The target is a bacterial OB domain-containing protein.

Target sequence: MGVLEGVRRFLHRVTESDEERLREEILAWASSVPGTIRIAEAPMRTRVRVAGVVKRITVHPEHGLEALEAVISDGSGELSVLWMGRRTIPGLTLGSRVVVEGVIGAHRQGRRMVNPSFEFSA

Starting minibinder sequence: SEEIRRQLDEFFRERGLTEETPIEQLVAAAKELVPILAKVFNRNELEEYARNVQRAARSGSPRLVLGAILSAFIEALDYLAEQ

The predicted pose of the binder on its target:
């Protein structure tokens, strides 16, 4: 029994290490993008540039218009980005690396940037 | 705060803006909304609103112009509800 529990704990540690390594890689990449601020440090109601990786993407109605929502992460935090009036943006998928520029506003479910300008980044 | 909310509600009720509204009329409405937004938005938000409307208008899409207007309306209401 001790050997089996030791193996389970080792596998758990290995998987946590891989997740932390990915977070560190995302953070390093995002920090390298010129003119950006970390999501965790971005001020509200001020125009900012944020680099992030798309972690989730959905389409849903928002006050009668279809809206495309992407949640991006830079390793320091997550930011919801919403484009009103669109179902898709060519090339915007899970894992896309993007830079968005706009104003972060308060939203009932967290921080949100609405209708930002954006570009893809390598 | 209730007065600003009434002005926002009246603005939209009076105009009946939809995706079928001609884009020139949507752009005109977007400009007319600025004085009401200025009672809630700071300078950064007003400038971003103007950029969003301009970008949407240049696309030629009434849906995108309406989207810019509605997103500003929603954000303004969220700020007013926080009070």
């Amino acid at each position: 029994m001790g050997v089996l529990e030791g193996v389970r704990r080792f596998l758990h540690r290995v998987t946590e290490s891989d997740e932390e390594r990915l977070r560190e890689e995302i953070l390093a990449w995002a920090s390298s993008v010129p003119g950006t601020i970390r999501i965790a440090e971005a001020p509200m109601r001020t125009r900012v540039r944020v680099a992030g990786v798309v972690k989730r993407i959905t389409v849903h109605p928002e006050h009668g218009l279809e809206a495309l929502e992407a949640v991006i992460s830079d390793g320091s935090g997550e930011l919801s980005v919403l484009w009103m009036g669109r179902r898709t943006i060519p090339g915007l998928t899970l894992g896309s690396r993007v830079v968005v520029e706009g104003v972060i506003g308060a939203h009932r479910q967290g921080r949100r940037m609405v209708n930002p300008s954006f570009e893809f980044s390598a | 705060s209730e007065e600003i909310r009434r002005q926002l509600d009246e603005f939209f009720r009076e105009r009946g803006l939809t995706e079928e509204t001609p884009i020139e009329q949507l752009v005109a409405a977007a400009k007319e909304l600025v004085p009401i937004l200025a009672k809630v938005f700071n300078r950064n938000e007003l400038e971003e609103y103007a950029r969003n409307v301009q970008r949407a208008a240049r696309s030629g899409s009434p849906r995108l112009v309406l989207g810019a207007i509605l997103s500003a309306f929603i954000e303004a209401l969220d700020y007013l509800a926080e009070q």

The structures and binding effects described here may be plausible, but all are computed and none is measured.

The first mutant changes the binder's Gly67 to Asn, in helix 4, where the glycine only grazes the target's Leu65, Met84 and Asn115. It is inferior by the score, so the starting sequence remains the working design. The asparagine makes only faint contacts, while the binder's Arg63 and Leu64 come away from target Gly85 and its Glu19 leaves target Leu65. A polar side chain this large probably fits poorly here and displaces the helix.

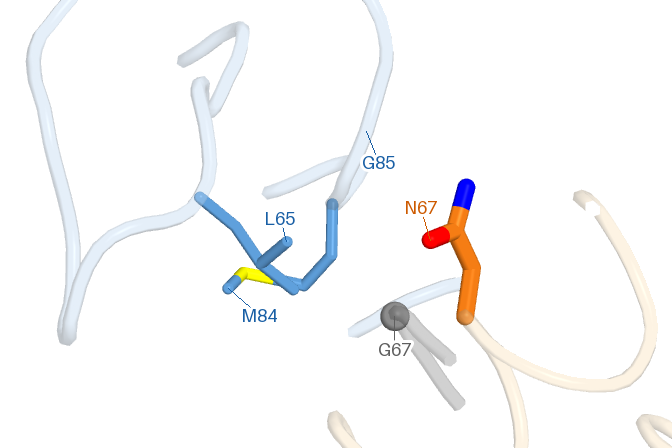
Gly67 to Asn, with the old residue in gray, the new one in orange and the target's Leu65, Met84 and Gly85 in blue. The close-ups each come from a single predicted structure, whose polar contacts are dashed; the text counts only contacts that most of the models share.

At the same lightly touching position, the next change is Gly67 to Ala. The score is about level, and the glycine stays. Alanine's methyl group rests against target Met84, which suggests there is room for a small nonpolar group but little to gain from it.

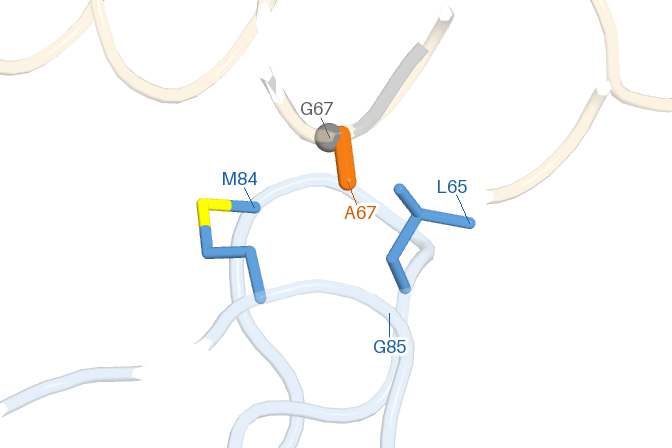
Gly67 to Ala, beside the target's Leu65, Met84 and Gly85.

In helix 3, Glu45 to Leu replaces a binder residue that lies against target Arg45 and forms a salt bridge with it. By the score, this mutant is far inferior. The leucine contacts target Val103 instead, and the binder's Val40 loses its backbone hydrogen bond to Arg45. New salt bridges, from binder Asp78 and Glu82 to target Arg112 and Arg45 respectively, do not compensate. The original glutamate likely holds the arginine where other binder groups can reach it.

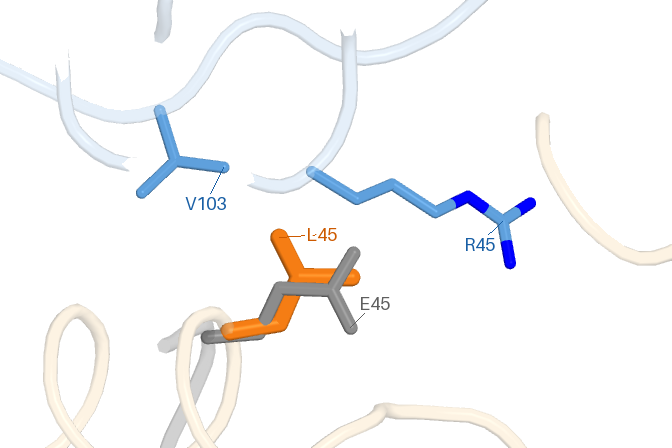
Glu45 to Leu, with the target's Arg45 and Val103.

The binder's Tyr79, in helix 4, also leans on target Arg45. Changing Tyr79 to Glu gives a design that is far inferior by the score. Although glutamate could in principle pair with that arginine, it settles against target Arg108. The aromatic ring seems to give Arg45 a broad supporting surface that a negative charge cannot replace.

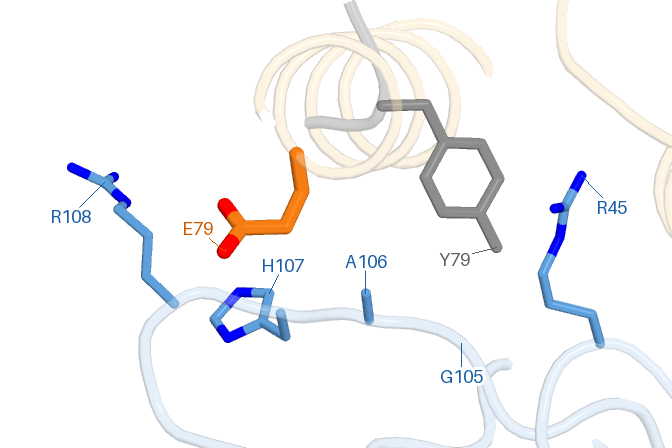
Tyr79 to Glu, near the target's Arg45, Ala106, His107 and Arg108.

Asn52 to Gln lengthens a side chain in the binder's helix 3 that just brushes the target's Val114 and Asn115. The mutant is superior by the score and becomes the working design. Glutamine hydrogen bonds to the backbone of Val114 and to Asn115, and also lies against the latter, while binder Leu64 gains a contact with target Arg86. The extra methylene probably brings the amide within reach of its partners.

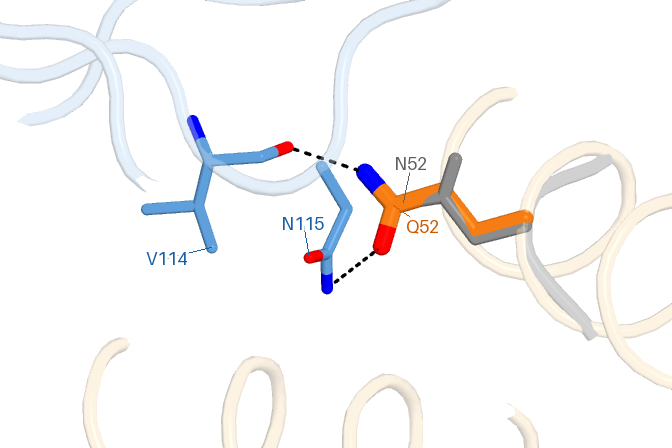
Asn52 to Gln, facing the target's Val114 and Asn115.

With Gln52 in place, Ile74 to Leu alters a helix 4 residue that sits against target His63. The score hardly moves, and the change is not kept. Leucine touches the same histidine, so the position of the side chain's branch appears to matter little.

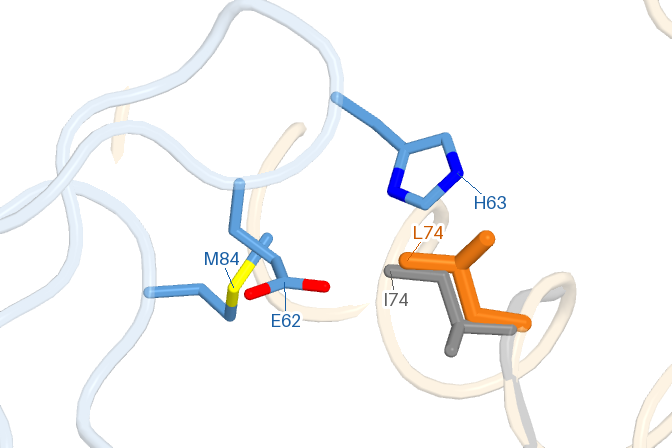
Ile74 to Leu, alongside the target's Glu62, His63 and Met84.

A turn farther along the helix, Asp78 to Glu extends an acidic residue that has only a glancing contact with target His107. This mutant ties with the working design, which keeps its aspartate. The longer side chain makes fuller contact with the histidine, but that apparently adds little to predicted binding.

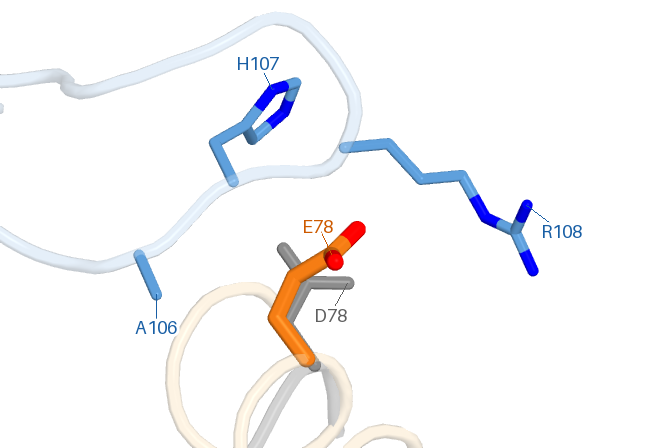
Asp78 to Glu, next to the target's Ala106, His107 and Arg108.

Glu19 to Met changes a binder loop residue that rests on target Leu65. By the score the two versions are comparable, and Glu19 stays. Methionine keeps the contact, while binder Leu70 loses one with target Met84. A nonpolar partner should suit a leucine, so any benefit may be small or offset by that loss.

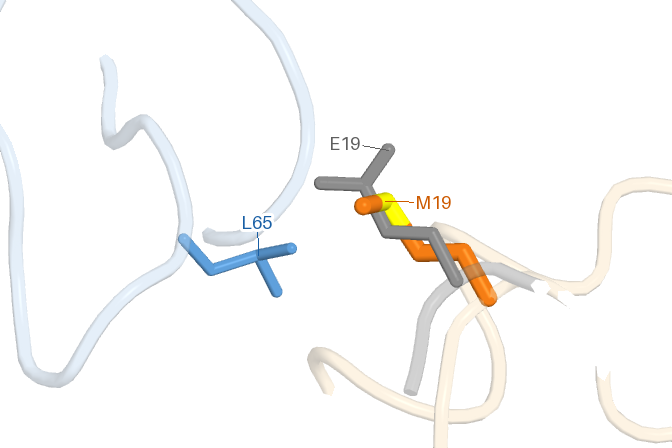
Glu19 to Met, beside the target's Leu65.

In the loop before helix 3, the binder's Asn42 hydrogen bonds to the backbone of target Arg45. The change of Asn42 to Asp proves inferior by the score. That bond disappears, as do the contacts of binder Asn44 with target Thr46 and binder Leu64 with target Arg86. Aspartate has nearly the same shape as asparagine but cannot donate a side-chain hydrogen bond, which is the likely problem.

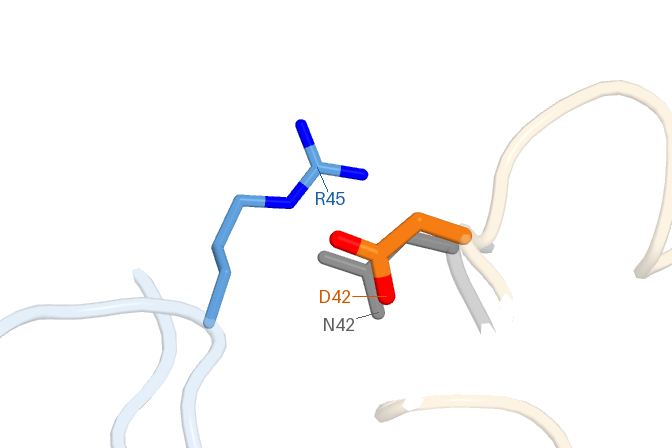
Asn42 to Asp, with the target's Arg45.

Nearby in helix 3, Asn44 to Tyr replaces another residue that hydrogen bonds to the backbone of target Arg45, and that also touches target Thr46. The score is essentially unchanged, and the asparagine is retained. Tyrosine keeps the Thr46 contact without the hydrogen bond. Either this bond matters less than the one from binder Asn42, or the ring's packing makes up for it.

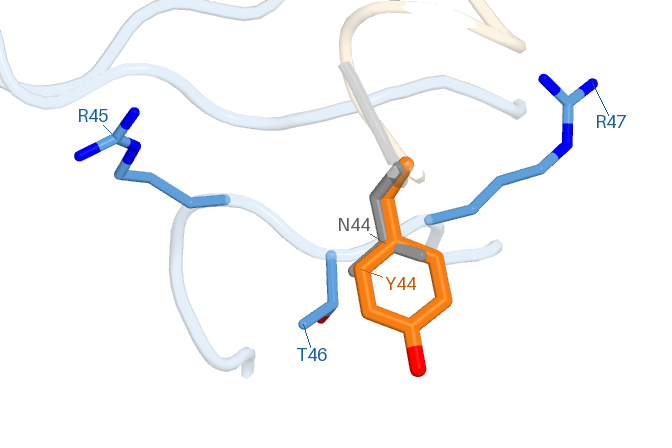
Asn44 to Tyr, near the target's Arg45, Thr46 and Arg47.

Ser71 to Thr adds a methyl group to a helix 4 residue that hydrogen bonds to target Asn115. The score marks this mutant as inferior. Threonine keeps the bond and adds a contact with target Val114, but binder Gln52 shifts its Asn115 bond to the backbone. The binder's Arg63 and Leu70 also lose contact with the target's Leu65 and Met84, respectively. The branched side chain may keep the helix from seating closely.

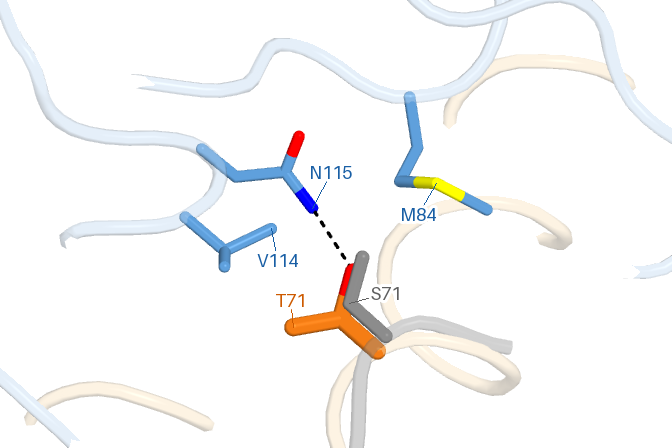
Ser71 to Thr, facing the target's Met84, Val114 and Asn115.

Ile74 to Glu puts a charge on the helix 4 position that sits against target His63. The result is on a par with the working design, so isoleucine remains. Glutamate stays against the histidine and hydrogen bonds to it, but it lies near the like charge of target Glu62, and binder Arg63, Leu70 and Glu75 lose contacts. The gains and costs plausibly cancel.

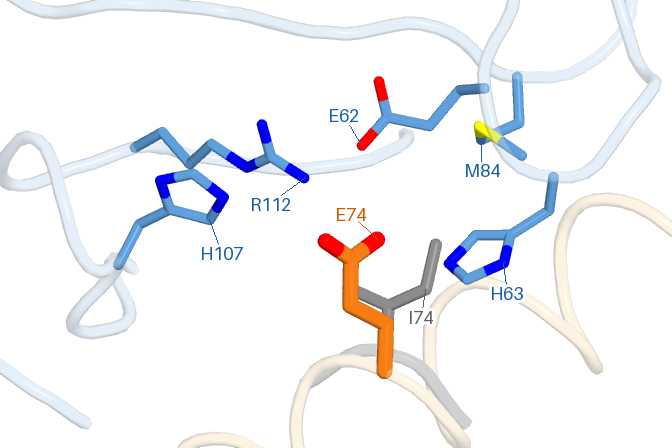
Ile74 to Glu, among the target's Glu62, His63, Met84, His107 and Arg112.

Near the end of helix 4, Glu82 to Asp shortens a residue that only skims target Ala106. It makes no real difference to the score and is set aside. Aspartate has no consistent partner on the target, and binder Glu75 slips off target Val114. This end of the helix seems to contribute little.

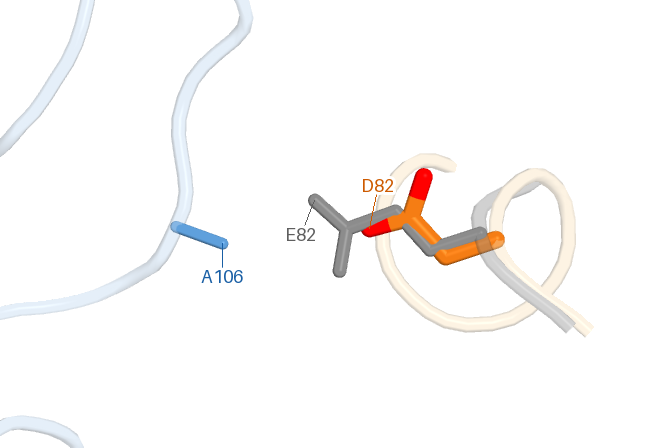
Glu82 to Asp, near the target's Ala106.

Tyr79 to Trp enlarges the binder ring that supports target Arg45. The mutant scores about the same as the working design, and tyrosine stays. Tryptophan holds on to Arg45 and also reaches the target's Gly105 and Ala106. Together with the glutamate result, this suggests that an aromatic face against the arginine is what counts, and that extra area adds little.

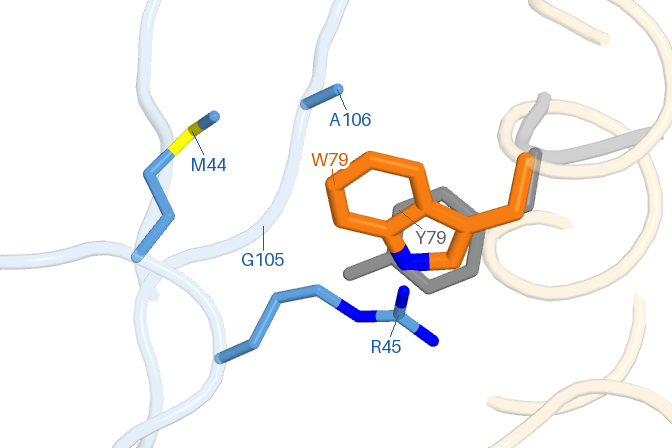
Tyr79 to Trp, with the target's Met44, Arg45, Gly105 and Ala106.

Glu82 to Lys reverses the charge of the binder residue that skims target Ala106. The outcome is neutral by the score, and the change is dropped. Lysine lies more fully against the alanine, but with both acids and a base faring alike, charge appears unimportant here.

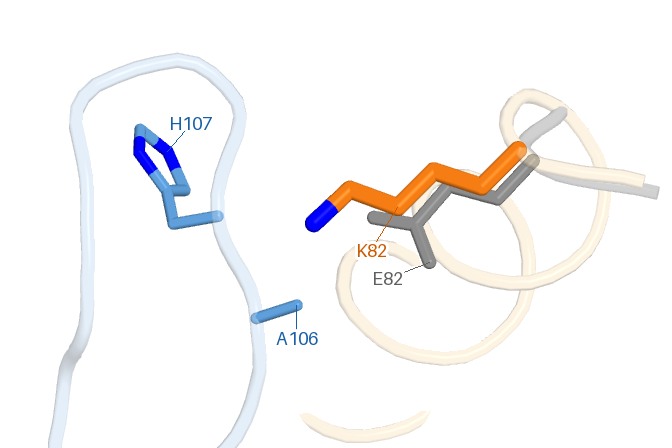
Glu82 to Lys, beside the target's Ala106 and His107.

Toward the other end of helix 4, the binder's Leu64 touches the target's Gly85 and Arg86. Changing Leu64 to Glu leaves the score about where it was, so the leucine is kept. Glutamate lies against Arg86 and forms a salt bridge with it, but gives up Gly85, and binder Glu75 loses target Val114. The charge pair may simply repay the lost packing.

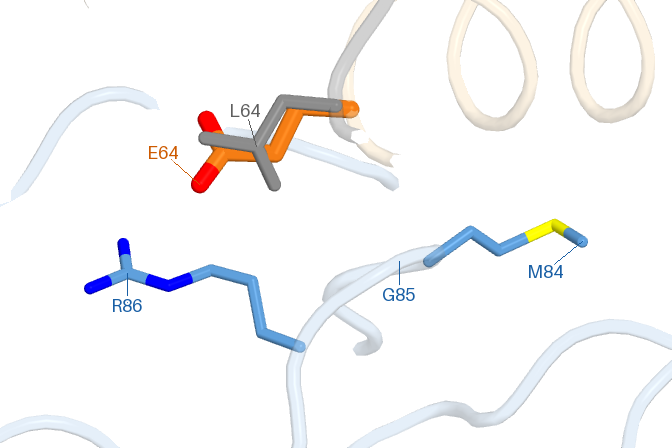
Leu64 to Glu, alongside the target's Met84, Gly85 and Arg86.

Ser71 to Gly removes the helix 4 side chain that hydrogen bonds to target Asn115. By the score this mutant is superior, and it becomes the working design. Glycine itself only grazes the target's Met84, Val114 and Asn115. However, the backbone of binder Gly67 now hydrogen bonds to Asn115, binder Phe73 meets target His63, and binder Gln52 moves its Asn115 bond to the backbone. Gln52 shifts the same way with threonine, so that alone is unlikely to explain the gain. More probably, less bulk lets the helix settle closer to the target.

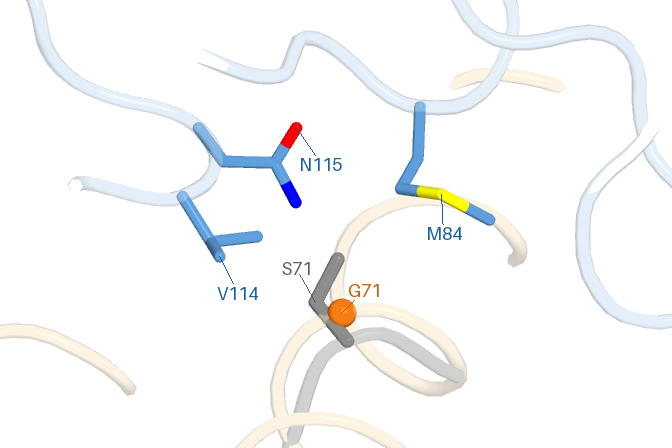
Ser71 to Gly, facing the target's Met84, Val114 and Asn115.

The best design of the series carries Asn52 to Gln and Ser71 to Gly. It is far superior to the start by the score, and its interface is predicted with confidence.

Final sequence: SEEIRRQLDEFFRERGLTEETPIEQLVAAAKELVPILAKVFNRNELEEYARQVQRAARSGSPRLVLGAILGAFIEALDYLAEQ

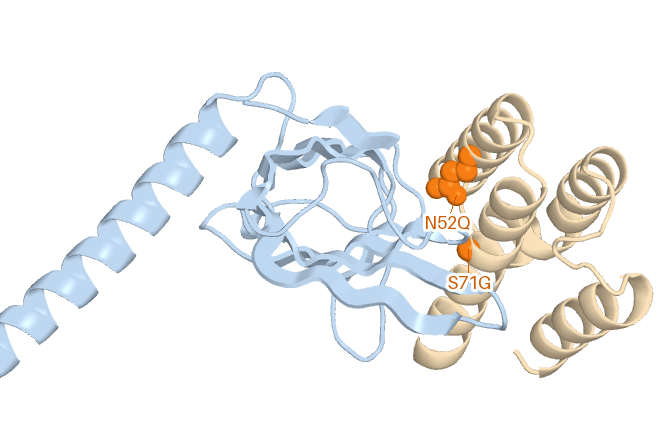
The final complex, with the target in pale blue, the binder in pale orange and the changed residues, Gln52 and Gly71, as orange spheres.

The predictions favor a binder that surrounds the target's Arg45. That calls for an acidic side chain at binder position 45, an aromatic ring such as Tyr or Trp at 79, and a hydrogen bond donor such as Asn at 42 for the arginine's backbone. They also favor a close fit around the target's Val114 and Asn115, with Gln at binder position 52 to reach their backbone, Gly at 71, and Gly or Ala at 67. Binder positions 19, 44, 64, 74, 78 and 82 tolerate the substitutions tried, and added contacts there bring no clear gain in predicted binding.

The changes to avoid, by these predictions, are replacing the binder's acid at 45 with a nonpolar residue, putting an acid in place of the ring at 79 or the amide at 42, and crowding the face of helix 4 with Asn at 67 or Thr at 71.